Engineer: The target is a DUF1801 domain-containing protein from Alphaproteobacteria, possibly just one domain of it, and the binder is a 64-residue minibinder.

Target sequence: MLRLRNLVLQTARETKAAGEIEETLRWGQPSYVPVRRGTGTTIRIDRDTSPAGDIALFVSCQSSLVSEWRAIFPEMTFGGNRSVHLRCDAPLPEAELRQMISMALTYHSSKRKRAAR

Starting binder: QLDNYSPVQLARFRRKAEKAVRTVRRMAAADGMSPAEELREIGFAIDDAYQDFVADVDAEEENQ

This is the structural model for those sequences.
Amino acid sequence: MLRLRNLVLQTARETKAAGEIEETLRWGQPSYVPVRRGTGTTIRIDRDTSPAGDIALFVSCQSSLVSEWRAIFPEMTFGGNRSVHLRCDAPLPEAELRQMISMALTYHSSKRKRAAR
Amino acid sequence: QLDNYSPVQLARFRRKAEKAVRTVRRMAAADGMSPAEELREIGFAIDDAYQDFVADVDAEEENQ
């Protein structure tokens, strides 16, 4: 859990387009909320009791993020349209996760740029 | 915050939020979510529907 939290926060600092990110608890889940309106979607992390992994990162099931992630990283384990599942006893796939987190933190602003074209 | 939007804009947000809740309800049934888990996901779905609504309104105002 701690390594995933630190990776989310570090990726947020590296993703200039996302602006400031607030770490907070919402309904008991550690949540990472873009402070600037209309930039990205909230990322949440939690323990995972499923057979798919030990920890999970969640995004809105209304977003296209998981389908986009699955197209780029088909070897990773995704849950429906809302999660990626990870094991605590293995090194995190940090390069892949940095890209996925960055996509989530800029999700709405990227959508606006595509529509404006 | 919400008080600053017109009734037409608020209806758009309501529709986005209602769609988001329906999607969570379908996933909860399919995935066997607990009641607490489902309620948590509904909260996040409404939060994201709001962000999507704000992004749409801001983009429309920039294009005027």

What does the site look like?

Analyst: It spans strands, loops and a helix, and is rich in positive charge, including the target's Arg26, Arg37, Arg44, Arg82 and Arg112. The binder's second helix lies across it, while its first helix reaches the target's Cys61 and Gln62. All structures and outcomes here are computed, not measured, so real binding may differ.

Engineer: What happens to binding when the binder carries F44M/A55V?

Analyst: Predicted binding deteriorates. In the second helix, the binder's Phe44 nestles among the target's Arg26, Trp27, Gln29, Thr42 and Arg44, while Ala55 meets the target's Gly38 and His108. The mutant has no reliable placement. Losing the ring or crowding a tight spot could be responsible.

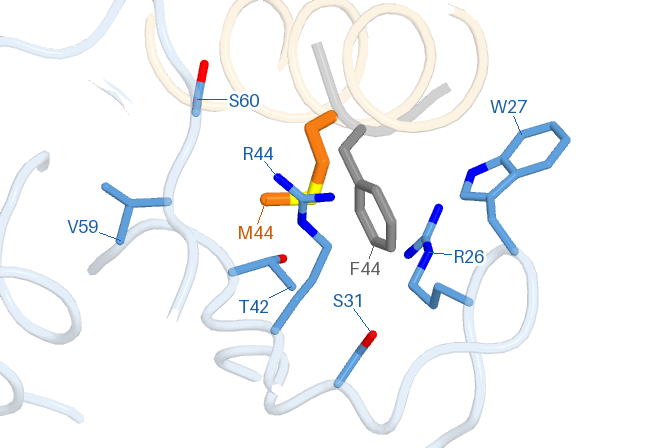
F44M near the target's Arg26, Trp27 and Arg44, with the old side chain gray, the new one orange and target residues blue. The close-ups each come from a single predicted structure, whose polar contacts are dashed; the text counts only contacts that most of the models share.

Engineer: Say we engineer in E41D/Q51R. Gain, loss, or no real change?

Analyst: No real change is predicted. The binder's shorter Asp41 keeps the salt bridges to the target's Arg44 and Arg82. Arg51 trades a hydrogen bond to the target's Gly38 backbone for one to its Pro34 backbone, and touches its Val33. The starting design stays.

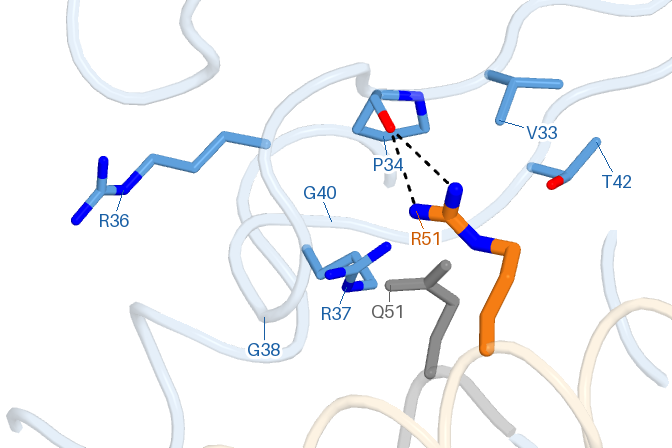
Q51R beside the target's Val33, Pro34 and Gly38.

Engineer: If we make A20M/V54I, do we lose affinity?

Analyst: Yes, predicted affinity falls. The binder's Ala20, in the first helix, rests against the target's Gln62, and Val54 against its Arg37. Both replacements are larger and may not fit, but the mutant's position is too uncertain to tell.

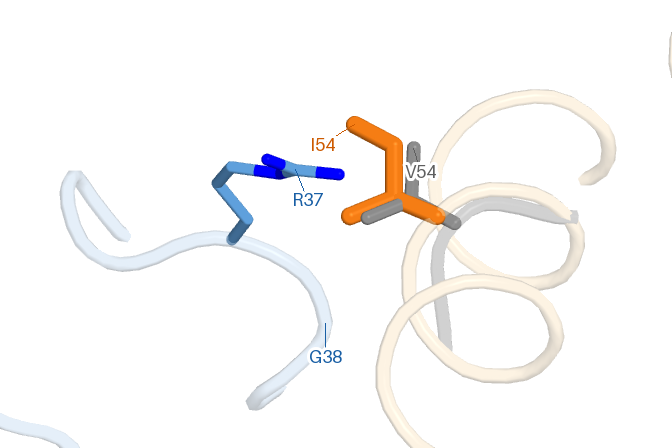
V54I, laid onto the earlier design's pose, with the target's Arg37 and Gly38.

Engineer: Is the M33W mutant worth pursuing for binding?

Analyst: Not on this prediction; binding is about unchanged. In the loop between the binder's helices, tryptophan leans on the target's Arg82 as methionine does, so the change is not kept.

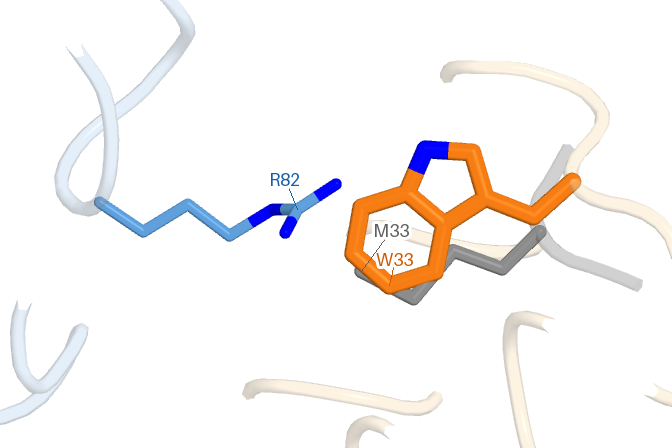
M33W next to the target's Arg82.

Engineer: What's your verdict on D48P: help, hindrance, or neither?

Analyst: A large hindrance, by prediction. The binder's Asp48 hydrogen-bonds to the target's Thr41, Ser60 and His108. Proline cannot make those side-chain bonds and tends to kink a helix, either of which could explain why the mutant finds no convincing fit.

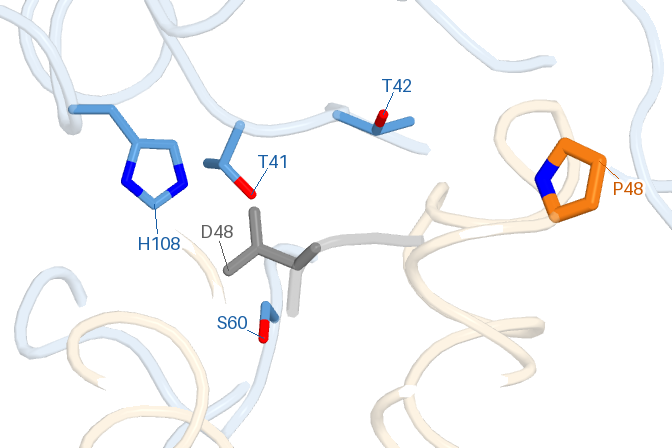
D48P, laid onto the earlier design's pose, near the target's Thr41, Ser60 and His108.

Engineer: How does binding respond to M27Y/R40Q?

Analyst: It is expected to stay level. In the binder's first helix, Tyr27 keeps methionine's contact with the target's Cys61 but exchanges its Arg82 for its Asn81. The binder's Gln40 covers the target's Trp27 and Gln29 as arginine does, adding a hydrogen bond to the Trp27 backbone. Neither change is kept.

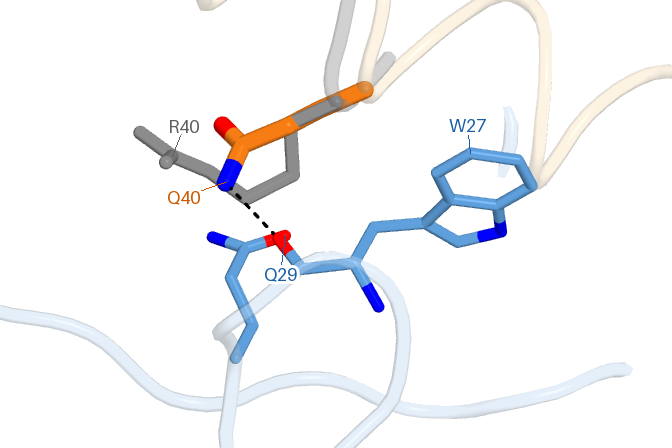
R40Q with the target's Trp27 and Gln29.

Engineer: Suppose we introduce F44L/D47T. Gain, loss, or neither?

Analyst: A predicted loss, with no dependable binding arrangement. The binder gives up its aromatic ring at 44 and the Asp47 charge that pairs with the target's Arg26. Either could matter.

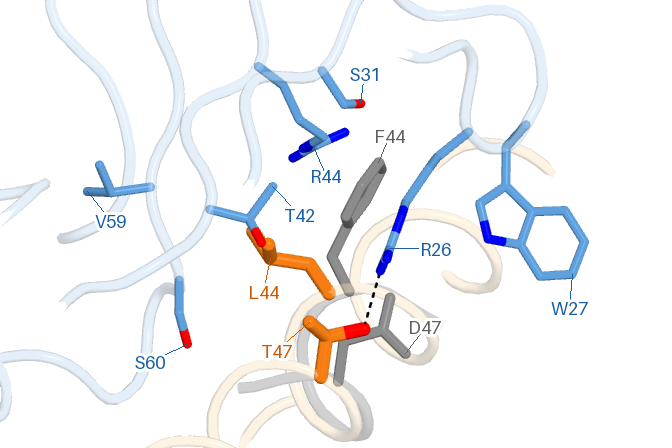
F44L/D47T near the target's Arg26, Trp27 and Arg44.

Engineer: Does D58L cost us affinity?

Analyst: No, we are predicted to gain it. Late in the second helix, the binder's Asp58 forms a salt bridge with the target's Arg37; leucine lies against that arginine instead. The binder's Gln51 also gains hydrogen bonds to the target's Thr41 and Thr42, although Tyr5 loses its bond to the target's Arg37. An exposed salt bridge may be worth less here than nonpolar contact. This becomes the best design so far.

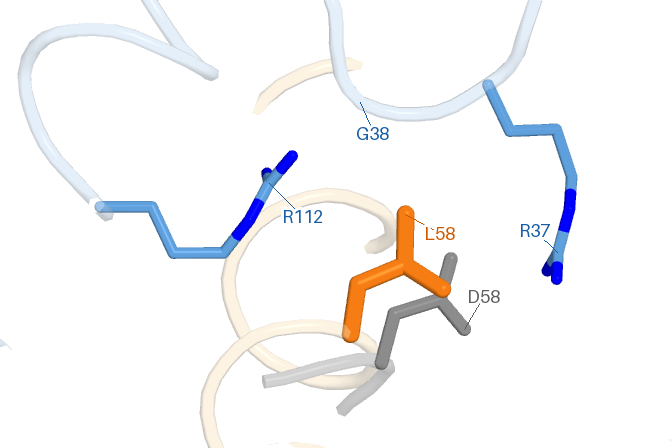
D58L with the target's Arg37, Gly38 and Arg112.

Engineer: On that new background, is F44M/D47E worth pursuing?

Analyst: No, it is predicted to bind worse. The binder's Glu47 preserves the salt bridge to the target's Arg26, and Met44 still touches the target's Arg26 and Arg44, leaving its Gln29 for its Trp27 and Thr42. A flexible chain may fill this spot less well than a flat ring, though the longer acid could contribute.

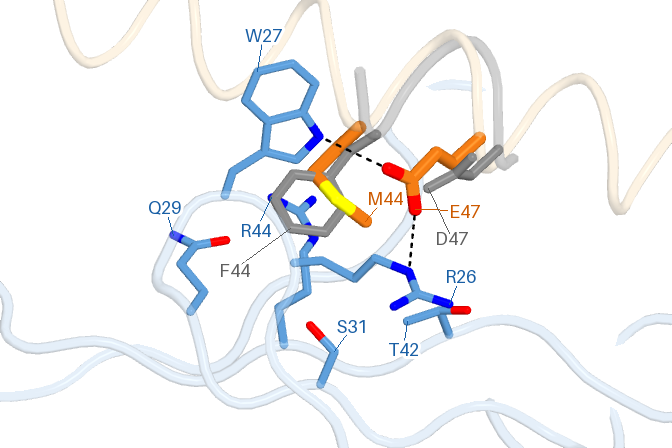
F44M/D47E among the target's Arg26, Trp27, Thr42 and Arg44.

Engineer: Does T23Q/Q51L help, hinder, or do neither?

Analyst: It hinders badly in the prediction, leaving the binder's placement unresolved. The binder's Thr23 hydrogen-bonds to the target's Gln62, and Gln51 to its Thr41 and Thr42. Leucine cannot replace those bonds, and glutamine may be too long at 23.

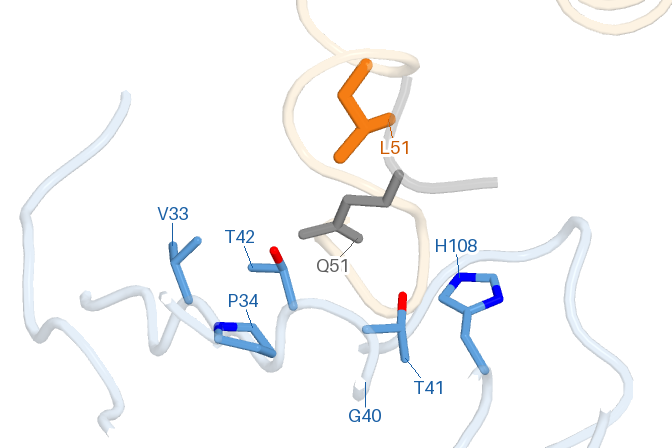
Q51L, laid onto the earlier design's pose, near the target's Thr41 and Thr42.

Engineer: What happens to binding with M27E/E41A?

Analyst: Computed binding deteriorates. Alanine removes the binder's Glu41 salt bridges to the target's Arg44 and Arg82. The binder's Glu27 and Asp31 now pair with that Arg82, and its Asp48 with that Arg44, apparently without compensating. An acid placed to reach both arginines may be what counts.

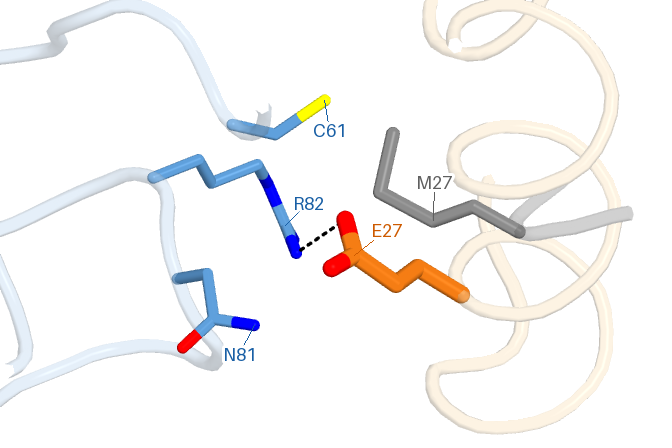
M27E beside the target's Cys61, Asn81 and Arg82.

Engineer: Say we build in F44Y/V54A. Gain, loss, or no real change?

Analyst: Loss is the prediction. Yet the binder's Tyr44 adds hydrogen bonds to the target's Gln29 and Arg26 backbone, and Ala54 still touches the target's Arg37. The contacts don't explain this; burying a hydroxyl or shrinking the valine might carry a cost.

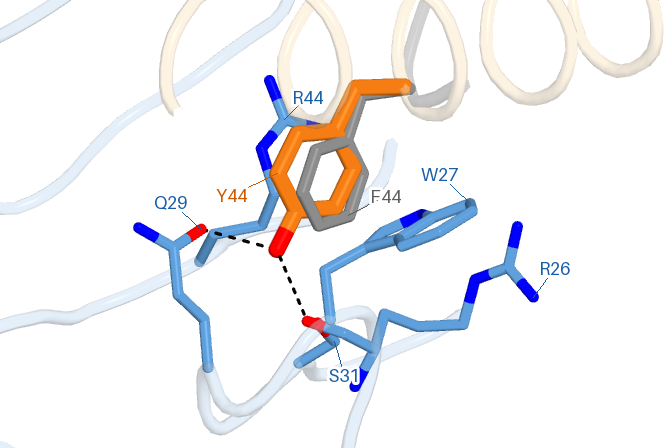
F44Y near the target's Arg26, Trp27 and Gln29.

Engineer: If we make M27G/D47T, does affinity drop?

Analyst: Yes, it is expected to. The binder loses Met27's contact with the target's Arg82 and Asp47's salt bridge to its Arg26, and neither replacement finds a lasting partner. Glycine may also loosen the first helix.

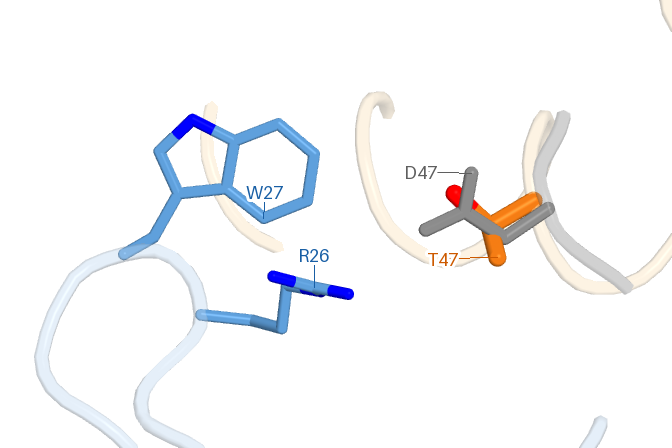
D47T with the target's Arg26 and Trp27.

Engineer: Is R40L/E41V a mutant to pursue?

Analyst: No, it is modelled as binding far worse, with no trustworthy placement. The binder's Arg40 lies along the target's Trp27 and Gln29, and Glu41 bridges its Arg44 and Arg82. Since earlier mutants tolerate Gln40 and Asp41, I suspect the lost negative charge, without clearing leucine.

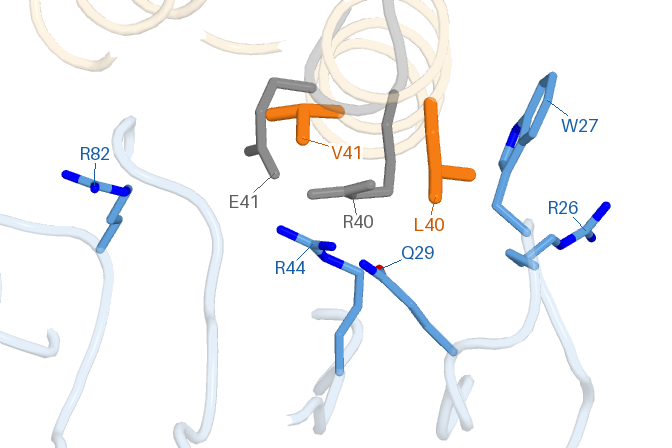
R40L/E41V near the target's Trp27, Gln29, Arg44 and Arg82.

Engineer: And your verdict on M27R/D52L?

Analyst: Neither help nor hindrance, as predicted. The binder's Arg27 leaves the target's Arg82 for its Asn81 and Cys61, hydrogen-bonding to the Cys61 backbone. Leu52 touches the target's His108 as aspartate does. The binder shifts, and its Thr23 loses the hydrogen bond to the target's Gln62, so gains and losses may cancel. D58L remains the only change kept.

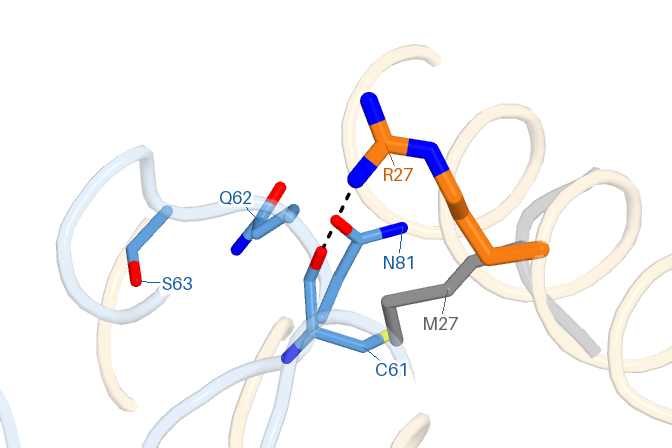
M27R, with the old binder laid onto the new pose, near the target's Cys61, Gln62 and Asn81.

Engineer: What does M33W/A36R do to binding?

Analyst: Predicted binding improves. The binder's Met33 now only grazes the target's Arg82, whereas Trp33 settles against it, a pairing that suits an aromatic ring. Position 36, early in the second helix, has no persistent target contact before or after. The binder's Leu39 also reaches the target's Trp27. M33W alone is neutral on the starting background, so it cannot simply take the credit. Both changes enter the best design so far.

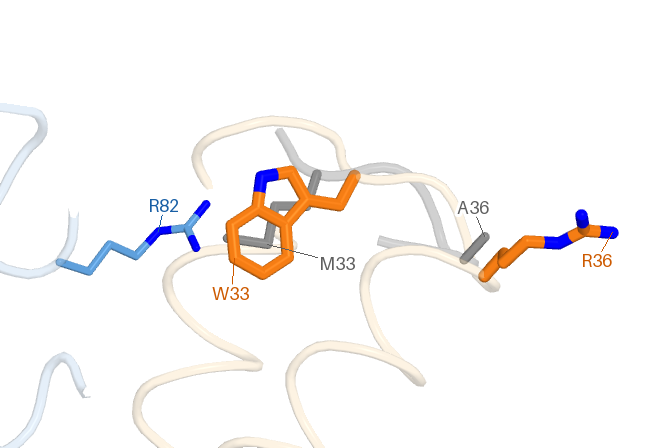
M33W/A36R with the target's Arg82.

Engineer: Say we add Q1S/M27Q. Gain, loss, or no real change?

Analyst: A predicted gain. The binder's Gln27 touches the target's Cys61 instead of its Arg82, which gains a salt bridge from the binder's Glu37. Ser1 just brushes the target's Arg37, where glutamine makes no lasting contact. Gln27 may make room for that salt bridge, but the changes aren't separated. Both are carried forward.

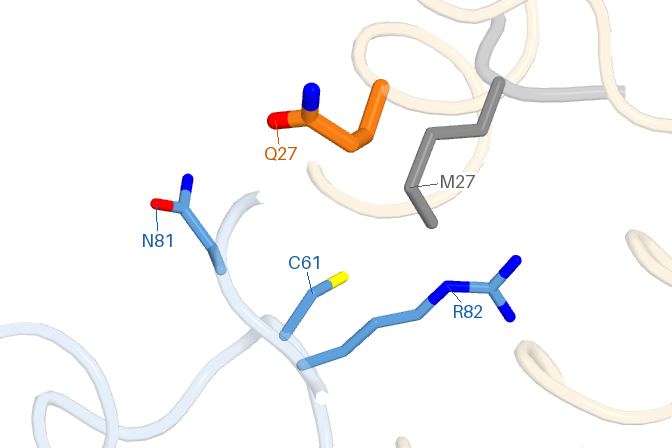
M27Q beside the target's Cys61, Asn81 and Arg82.

Engineer: Do we lose affinity with A55S?

Analyst: No, predicted affinity holds about level. The binder's Ala55 sits against the target's Gly38, His108 and Arg112. Serine keeps the Gly38 contact and hydrogen-bonds to Arg112 but loses His108, perhaps an even trade. It is not kept.

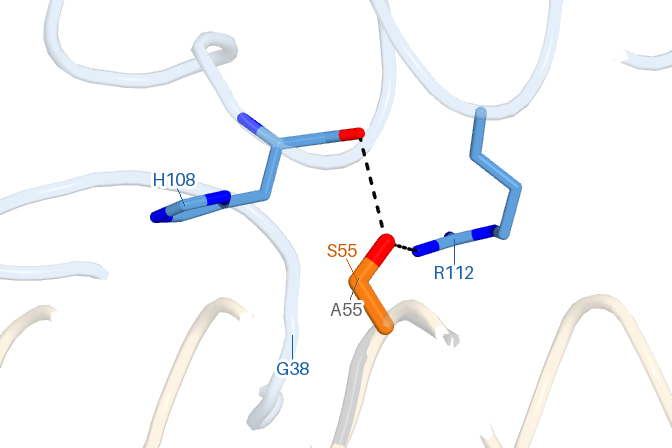
A55S with the target's Gly38, His108 and Arg112.

Engineer: Is T23N/A55S worth pursuing?

Analyst: Yes, it is predicted to bind better. The binder's Asn23 hydrogen-bonds to the target's Gln62 as threonine does, and neighboring Val24 now touches that glutamine too. Ser55 bonds to the target's Arg112, this time retaining the His108 contact. Since A55S alone is neutral, T23N seems to make the difference, possibly together with serine. Both are kept.

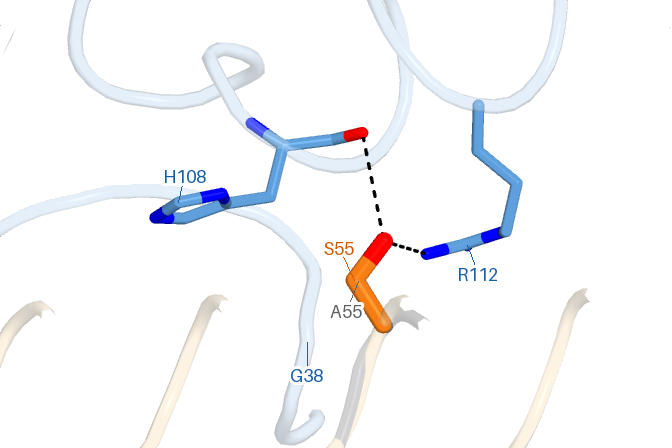
A55S near the target's Gly38, His108 and Arg112.

Engineer: Which design comes out best overall?

Analyst: That one, carrying Q1S/T23N/M27Q/M33W/A36R/A55S/D58L. It is predicted to bind far better than the start, with a confidently modelled interface. In it, the binder's Gln27 hydrogen-bonds to the target's Asn81, and Leu58 rests against the target's Arg112.

Final binder: SLDNYSPVQLARFRRKAEKAVRNVRRQAAADGWSPREELREIGFAIDDAYQDFVSDVLAEEENQ

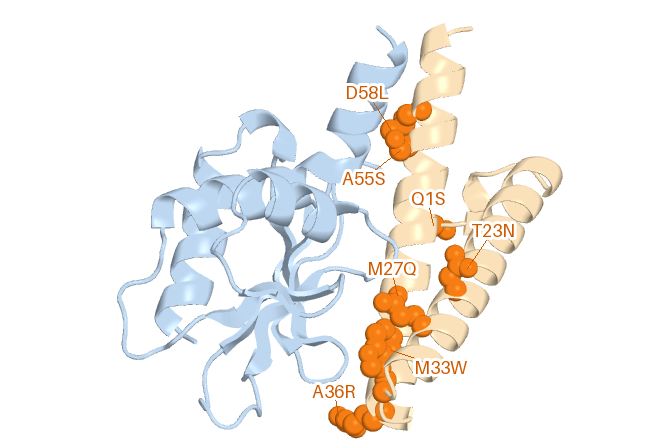
The final complex, with the target pale blue, the binder pale orange and side chains that differ from the start as orange spheres.

Engineer: So what does this target want from a binder?

Analyst: The predictions favor a second helix with Phe44 at its center, against the target's Arg26, Trp27, Thr42 and Arg44. Around it, they favor acids at binder position 41 for the target's Arg44 and Arg82, at 47 for its Arg26, and at 48 for its Thr41 and His108. Position 51 seems to need a hydrogen-bonding side chain.

Toward the edges, they favor binder Val54 by the target's Arg37, a small residue at 55, and leucine over aspartate at 58, so not every arginine needs an opposite charge. At the other end, they favor binder Asn23 by the target's Gln62 and Trp33 on its Arg82, with Gln27 at a fairly tolerant position.

They disfavor proline at 48, and mutants that replace Phe44, remove the charge at 41 or 47, or put leucine at 51. Apart from the proline, those warnings come from paired changes, so each is an inference.